# Editing a minibinder against CtsR

CtsR is a bacterial transcriptional repressor, here from Thermoanaerobacteraceae. The site is a largely helical surface toward its C-terminal end, with exposed hydrophobic side chains and a few charged ones. All structures and binding outcomes here are computed, not measured.

Target sequence: MRSLADEIEAYLRQLLAQSPTGQVVVRRSALANQFGCTPAQINYVLSTRFTAWHGFWVESRRGGGGFLRISRLCSPDYRELLRKFLQALEGGIGEGEAVGFLTRLREEGILSNREACLVQRMLTQGLAGLPPTWRPRLRASLLRALLTAVLGSQD

Starting binder: MRKYENLTPSLKRIVENVKEFREELKNGDEPKARVVLKAYIRLVAIKEGDEDFDEVLQELLDELNQ

This is the structural model for those sequences.
């Protein structure tokens, strides 16, 4: 038996597959009307099937009938990227390696070009006035905060 | 007496960097960069341990949380 959640998921995946940007903007209420369900049921599908672990990013405003922006993350190997990132952060990270990871996150669609640029400047310009011995661990701590934001922003 | 004016030149430079980053985040949809800036502020305040600096940074952090 195909569930209503399965039907909603399939429809959204189809829209994303047809999108040239990998993003879809829809009204939550329009989706609920289309499928004869509640906005809460739409939220359930998004929270269980469109997470960062599934390769998606969902932005919404509270209010039930507002807009949803759903984005496809680009790489099927997204979890492996996160694992490698976490390993590289143990004990501190160098500037070149950190910039490389930011570049990869941008290429995977996890960061916009502007977010990657701003974070890179915080890790380079922002640390330049601090003692050199602090920089590797501070850099790693900032990147860990970034990763936490990536994983937590689905809520 | 202004807390900012009590800061050393190196601490003033850090505050000015934070203000610049905050301005670039103004009106933007950059939630992940905002999280990183907040983490930067907290970590630098802890490492320095200067009361005037901490207060200046806390004001900037409060503005980011609005």

Edits always refer to the 66-residue binder, and residues numbered above 100 belong to the target. Each variant is made from and compared with the running best, initially the starting binder.

## Variant 1

What happens with E30→S in a loop, plus K32→R, L37→K and E48→D in helix 3?

The variant ranks far lower, and no reliable complex is predicted. Originally, E30 forms a salt bridge with R114, K32 forms one with E115, L37 rests against M122, and E48 touches W134. Losing a charge pair or placing lysine against methionine could be costly, but the four edits cannot be separated.

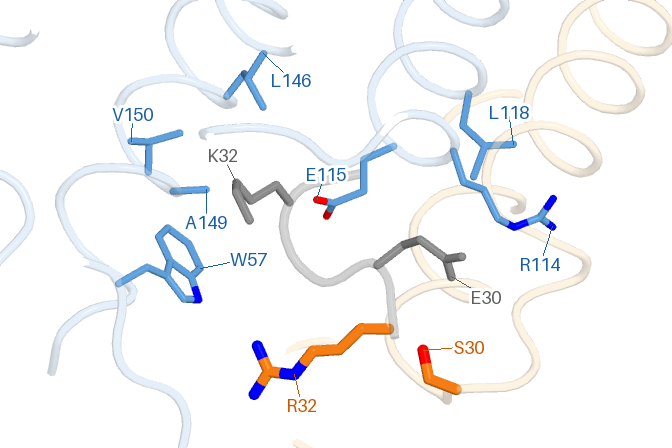
K32→R and E30→S overlaid on the earlier pose near target R114, E115 and L118, with old side chains gray, new ones orange and target residues blue. Each close-up shows one of several predicted models, with close polar atoms joined by dashes; the discussion ignores those that don't recur across predictions.

## Variant 2

How does E30→D fare alongside A33→I in helix 3?

Predicted binding is reduced. D30 keeps the R114 salt bridge but sits near the like-charged E115. I33 reaches V119, yet the hydrogen bonds from binder positions 32 and 33 to E115, both involving backbone, disappear. The branched side chain may crowd a close approach, though neither edit is isolated.

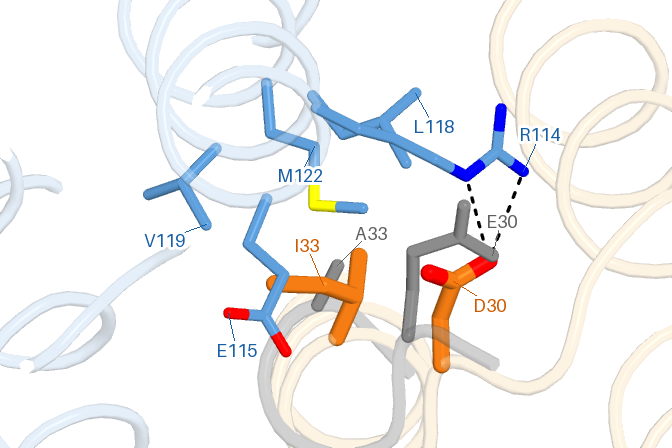
A33→I and E30→D with target R114, E115, L118 and V119.

## Variant 3

What does L37→G do on its own?

It is computed to be strongly unfavorable, leaving no dependable binding pose. Glycine removes the side chain that lies against M122 and also tends to destabilize helices. Either effect could explain the result.

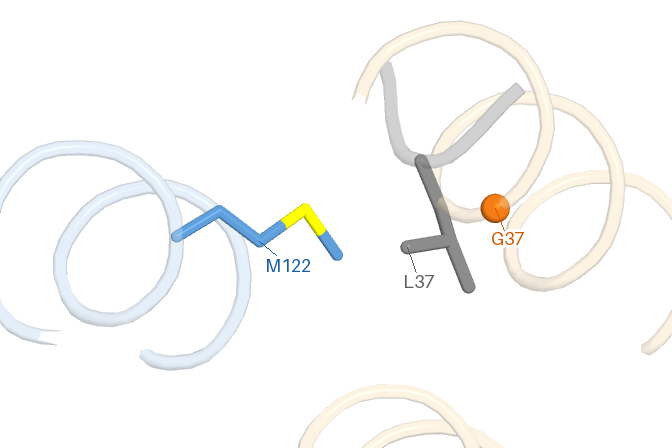
L37→G overlaid on the earlier pose beside target M122.

## Variant 4

What follows from F21→L in helix 2, with A33→R, Y40→F and K47→N in helix 3?

This combination ranks much worse, and its placement on the target is uncertain. Leucine shrinks the surface that F21 presents to R121, M122 and G126, while arginine adds bulk beside E115 and L118. Phenylalanine lacks the hydroxyl with which Y40 can bond to the G126 backbone, and asparagine shortens the side chain touching W134. Any of these might contribute.

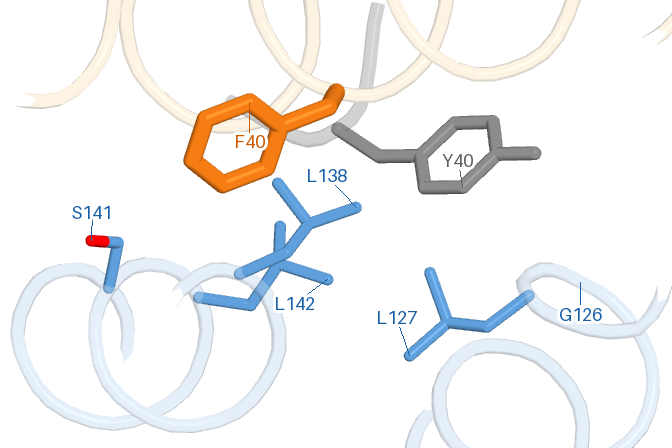
Y40→F with target G126, L127 and L142.

## Variant 5

What is the effect of F53→L in helix 4?

Predicted binding is improved, and this becomes the running best. Neither side chain has a lasting target contact, and elsewhere L43 loses L138 and V44 loses L130. The contacts do not explain the gain; a change in the binder's own packing is one possibility.

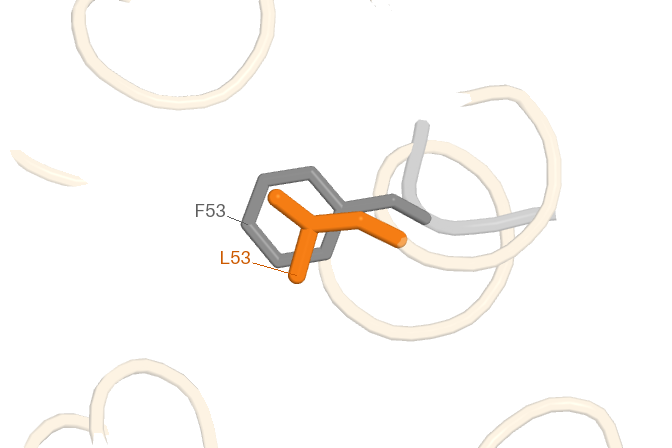
F53→L, with no target residue close enough to draw.

## Variant 6

How does the pair E30→D and K32→Y compare?

It ranks higher, and both edits are carried forward. Y32 gives up lysine's salt bridge to E115 and its contact with target W57, but adds L146 and a hydrogen bond to S153. It retains L111, A149, V150 and the backbone hydrogen bond with E115. D30 still pairs with R114 and touches L118, though it lies near E115's negative charge. An aromatic ring plausibly suits the hydrophobic patch around position 32, but the gain belongs to the pair.

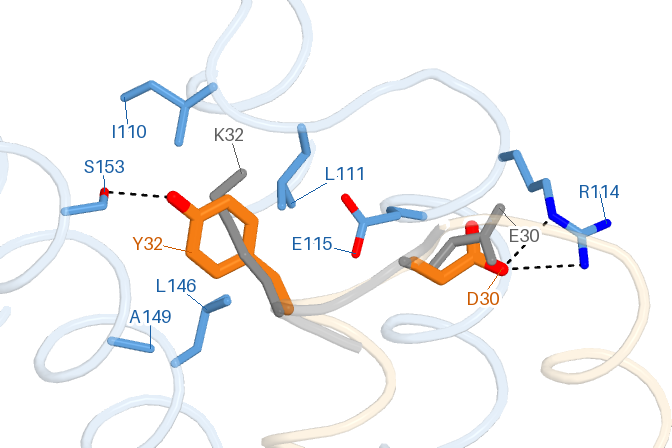
K32→Y and E30→D with target L111, R114, E115, L146, A149 and S153.

## Variant 7

What happens when L37→A is the only edit?

The predicted effect is strongly negative, with no well-defined complex. Alanine favors helices, so its sharing glycine's outcome suggests that the missing leucine bulk against M122 matters more than backbone flexibility.

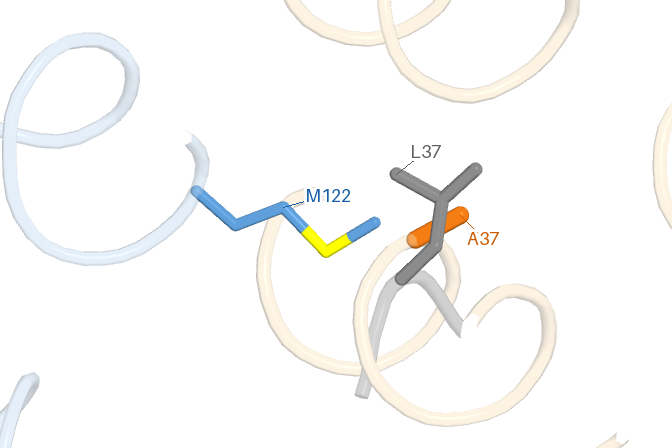
L37→A overlaid on the earlier pose beside target M122.

## Variant 8

How do D30→E and Y40→K fare together?

They rank far lower, and the binder finds no convincing position. Glutamate restores a residue that already paired with R114 in earlier designs. Suspicion therefore falls on lysine, which replaces the ring against G126, L127 and L142 with a flexible, charged chain, although this is an inference.

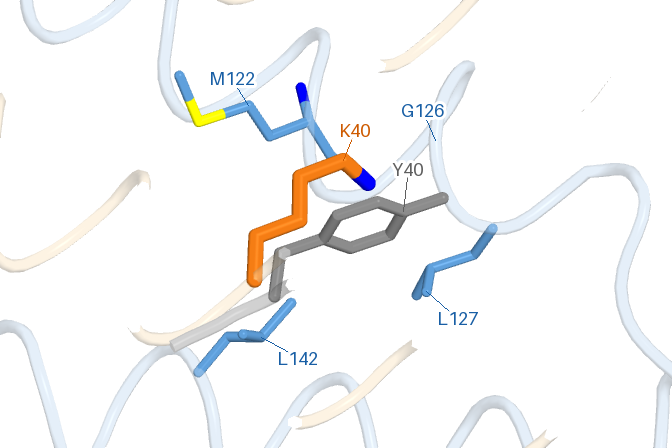
Y40→K overlaid on the earlier pose near target G126, L127 and L142.

## Variant 9

What comes of L25→I in helix 2, G28→P and D30→E in the loop, and Y40→V?

Predicted binding is greatly reduced, and the pose is unresolved. L25 and G28 only graze the target around R114, but proline could reshape the loop that carries the salt bridge at position 30. Valine also removes Y40's ring and hydroxyl. This variant cannot distinguish those causes.

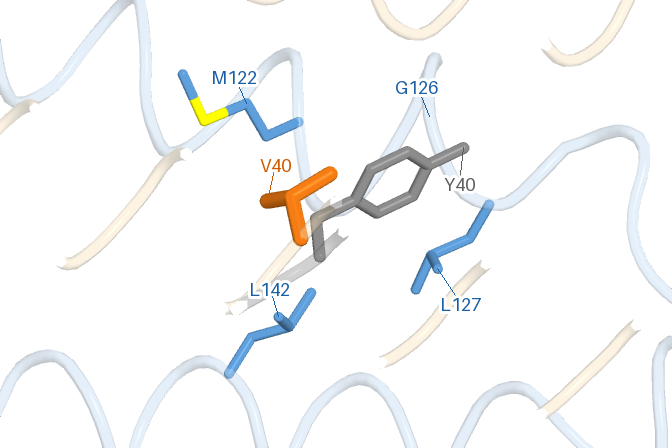
Y40→V overlaid on the earlier pose near target M122, G126, L127 and L142.

## Variant 10

What does L11→Q in helix 2 do?

Predicted binding is essentially unchanged, and L11 stays. Neither residue makes a persistent target contact, which fits the tolerance of a polar side chain here.

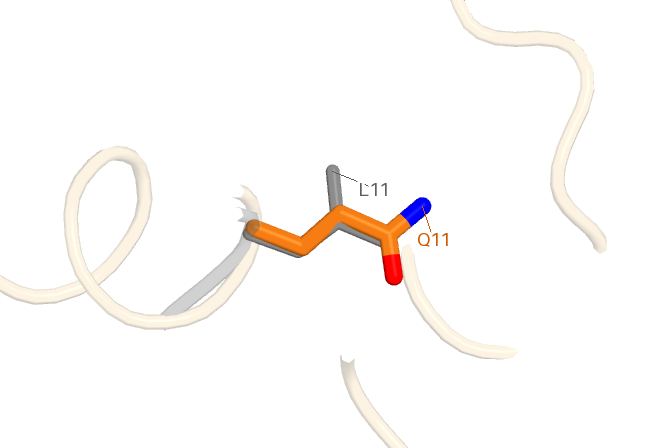
L11→Q, with no target residue near enough to show.

## Variant 11

What is the result of F21→W and R22→M in helix 2, with L43→N and K47→A in helix 3?

The variant ranks better, and all four edits enter the running best. W21 covers R121, M122 and G126 as phenylalanine did, though it no longer touches Q125. A47 keeps W134 and adds L138. N43 only brushes the target, whereas leucine lay against S141 and L142, and position 22 stays clear of it.

Elsewhere, the I14–L130 and V36–L142 contacts and the E20–Q125 hydrogen bond are lost. A broader ring at 21 or a closer fit at 47 might compensate, but the contacts give no clear explanation and no edit can be credited alone.

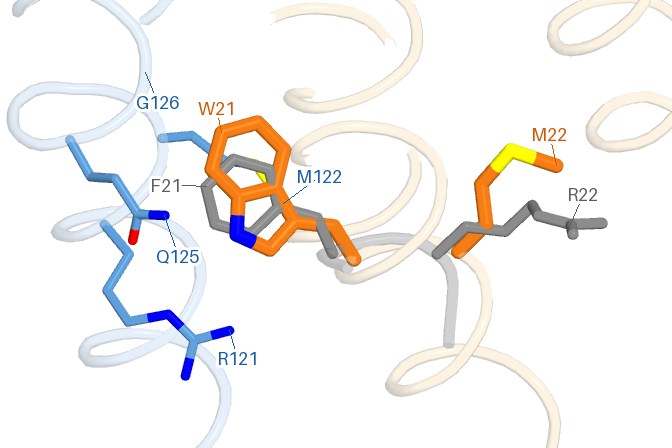
F21→W and R22→M with target R121, M122, Q125 and G126.

## Variant 12

How does N17→Q in helix 2 fare with A39→Y in helix 3?

The predicted effect is negative. Glutamine loses the hydrogen bond that N17 makes to Q125. Y39 settles against A145, which alanine scarcely reaches, while Y40 gains L127 and N43 gains L138. The added packing may not repay the lost bond, or tyrosine may itself fit awkwardly.

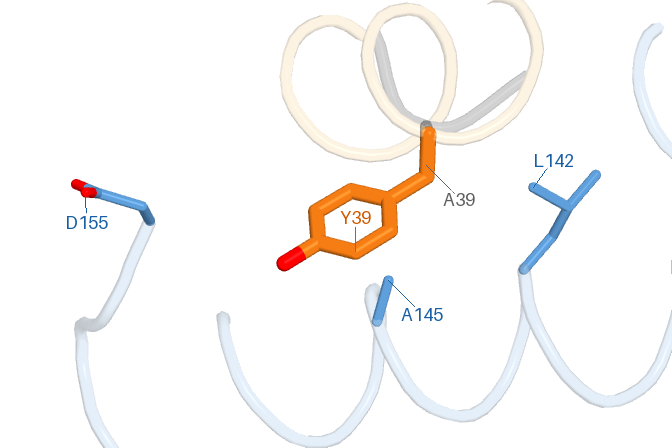
A39→Y with target L142, A145 and D155.

## Variant 13

What happens with L25→R in helix 2 and V35→D in helix 3?

The pair is computed to be highly unfavorable, and no trustworthy pose emerges. V35 sits against A145 and A149, whose methyl groups offer a carboxylate no partner. Arginine at 25 could also be repelled by nearby R114 or disturb the binder's fold.

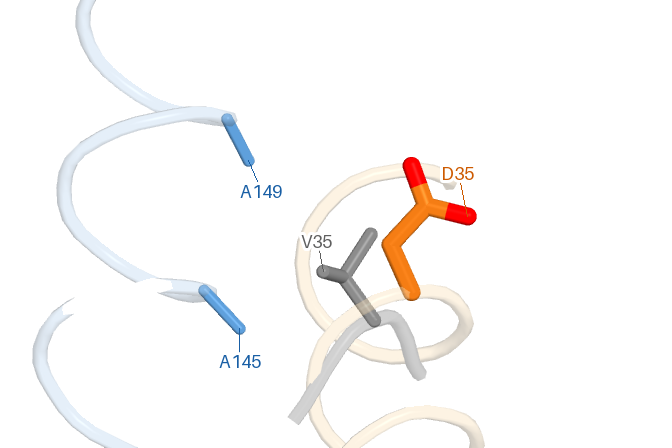
V35→D overlaid on the earlier pose beside target A145 and A149.

## Variant 14

What is the effect of N43→D?

The variant ranks about level with the running best, so N43 remains. Aspartate forms a hydrogen bond to S141, which asparagine only skims. The cost of drawing a charged group out of water may offset that bond.

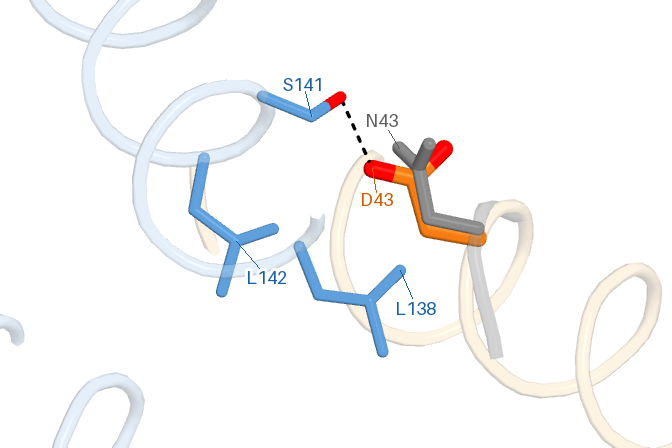
N43→D with target L138, S141 and L142.

## Variant 15

How do N17→D and D30→E fare with K38→S and E48→V in helix 3?

Predicted binding is about the same, and none is kept. D17 preserves the hydrogen bond to Q125, and E30 preserves the R114 salt bridge. Position 38 has no regular target contact either way. V48 loosens the contact with W134, while Y40 picks up L127 and V44 picks up L130. These edits look tolerable, though opposing effects could cancel.

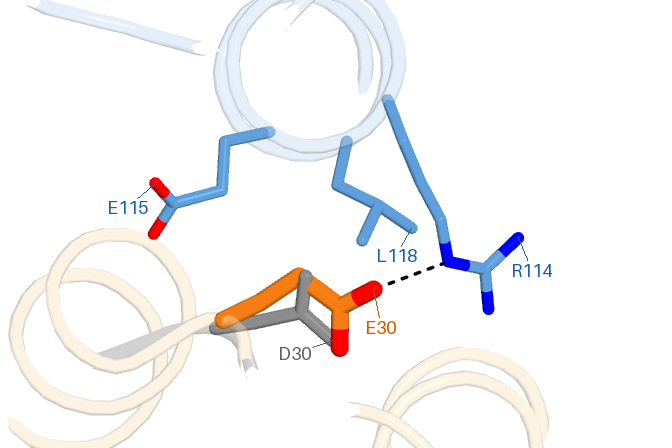
D30→E with target R114, E115 and L118.

## Variant 16

What follows from L37→D and A47→V?

The variant ranks much lower and lacks a reliable pose. Aspartate puts a short, charged group where leucine meets M122, a likely problem given the single edits at 37. Valine might also crowd W134 and L138, but its effect is not isolated.

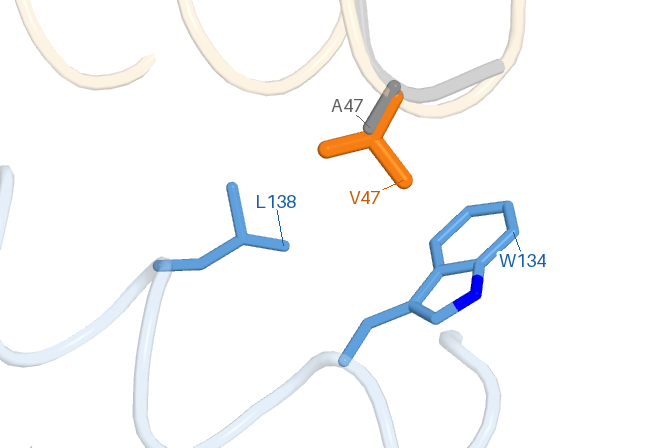
A47→V overlaid on the earlier pose beside target W134 and L138.

## Variant 17

How do A33→M and V36→I, both in helix 3, compare?

They rank far worse. M33 extends to V119, while I36 trades V119 for A145 and keeps M122 and L146. The hydrogen bonds from positions 32 and 33 to E115 vanish, as does N17's to Q125, although N43 gains one to S141. As in variant 2, added bulk may wedge the start of helix 3 away from E115, but both variants include a second edit.

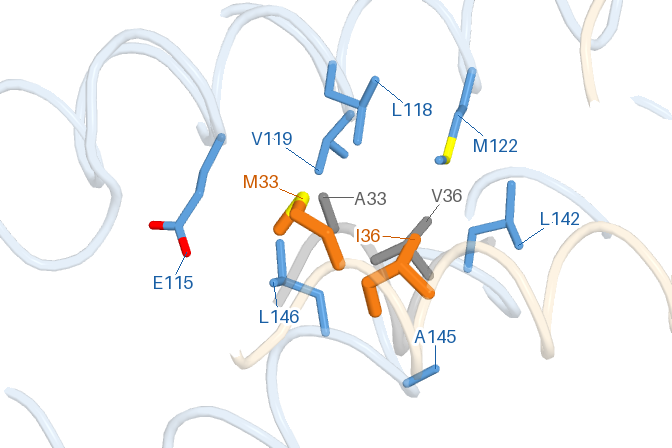
A33→M and V36→I with target E115, L118, V119, M122, A145 and L146.

## Variant 18

What does Y40→V do by itself?

Predicted binding is sharply reduced. Valine still touches L142 but loses both the packing and the backbone hydrogen bond at G126. N17 also loses Q125, and new contacts from W21 and N43 do not make up the difference. Tyrosine's reach, ring and hydroxyl appear to suit this spot, and their loss could account for variant 9 too.

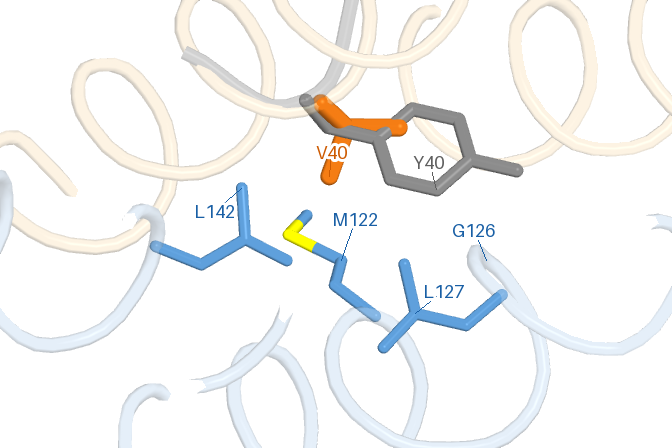
Y40→V with target M122, G126, L127 and L142.

## Variant 19

What is the result of Y32→Q, L37→F, Y40→R and E48→K, all in helix 3?

The predicted effect is strongly negative, with no credible docking arrangement. The edits remove the aromatic rings facing L111 and G126, enlarge the residue against M122 and reverse the charge beside W134. With so much altered, phenylalanine at 37 cannot be judged alone.

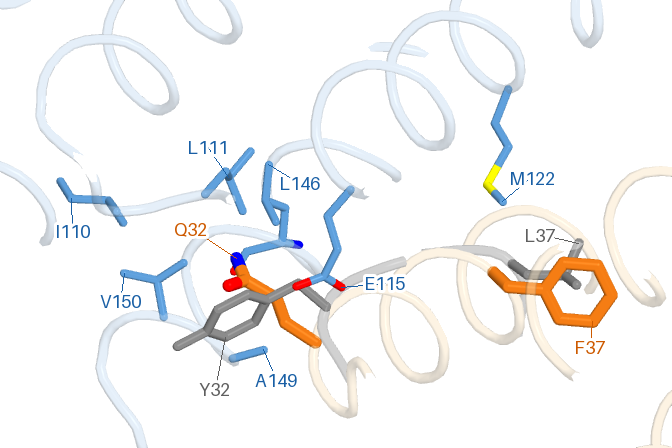
Y32→Q and L37→F overlaid on the earlier pose near target L111, E115, M122, L146 and V150.

## The final design and what the predictions favor

Variant 11 is the overall best, carrying F21→W, R22→M, E30→D, K32→Y, L43→N, K47→A and F53→L. It ranks far higher than the starting binder, and its interface is predicted with confidence.

Final binder: MRKYENLTPSLKRIVENVKEWMEELKNGDDPYARVVLKAYIRNVAIAEGDEDLDEVLQELLDELNQ

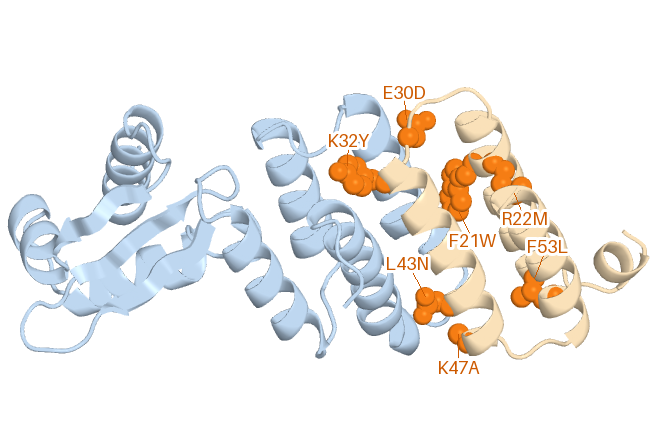
The whole final complex, with the target pale blue, the binder pale orange and side chains that differ from the start as orange spheres.

The predictions favor a hydrophobic face on binder helix 3. Single edits give the clearest support to leucine at 37, against M122, and tyrosine at 40, which touches L142 and bonds to the G126 backbone. Valines at 35 and 36 cover A145, A149, V119, M122 and L146.

Combined edits suggest aromatic residues at 21, over R121 and M122, and at 32, against L111 and V150. They also point to a small residue at 33, preserving the backbone hydrogen bonds with E115, and show that alanine is accommodated at 47 beside W134.

Around this core, the best-ranked designs have an acid at 30 paired with R114, E24 paired with R121, and a short polar residue at 17 bonded to Q125. Position 11 accepts glutamine and 43 accepts either asparagine or aspartate, while leucine at 53 is favored without touching the target.

The predictions argue against shrinking 37 or 40 and, less directly, against enlarging 33 or placing charge at 35, 37 or 40.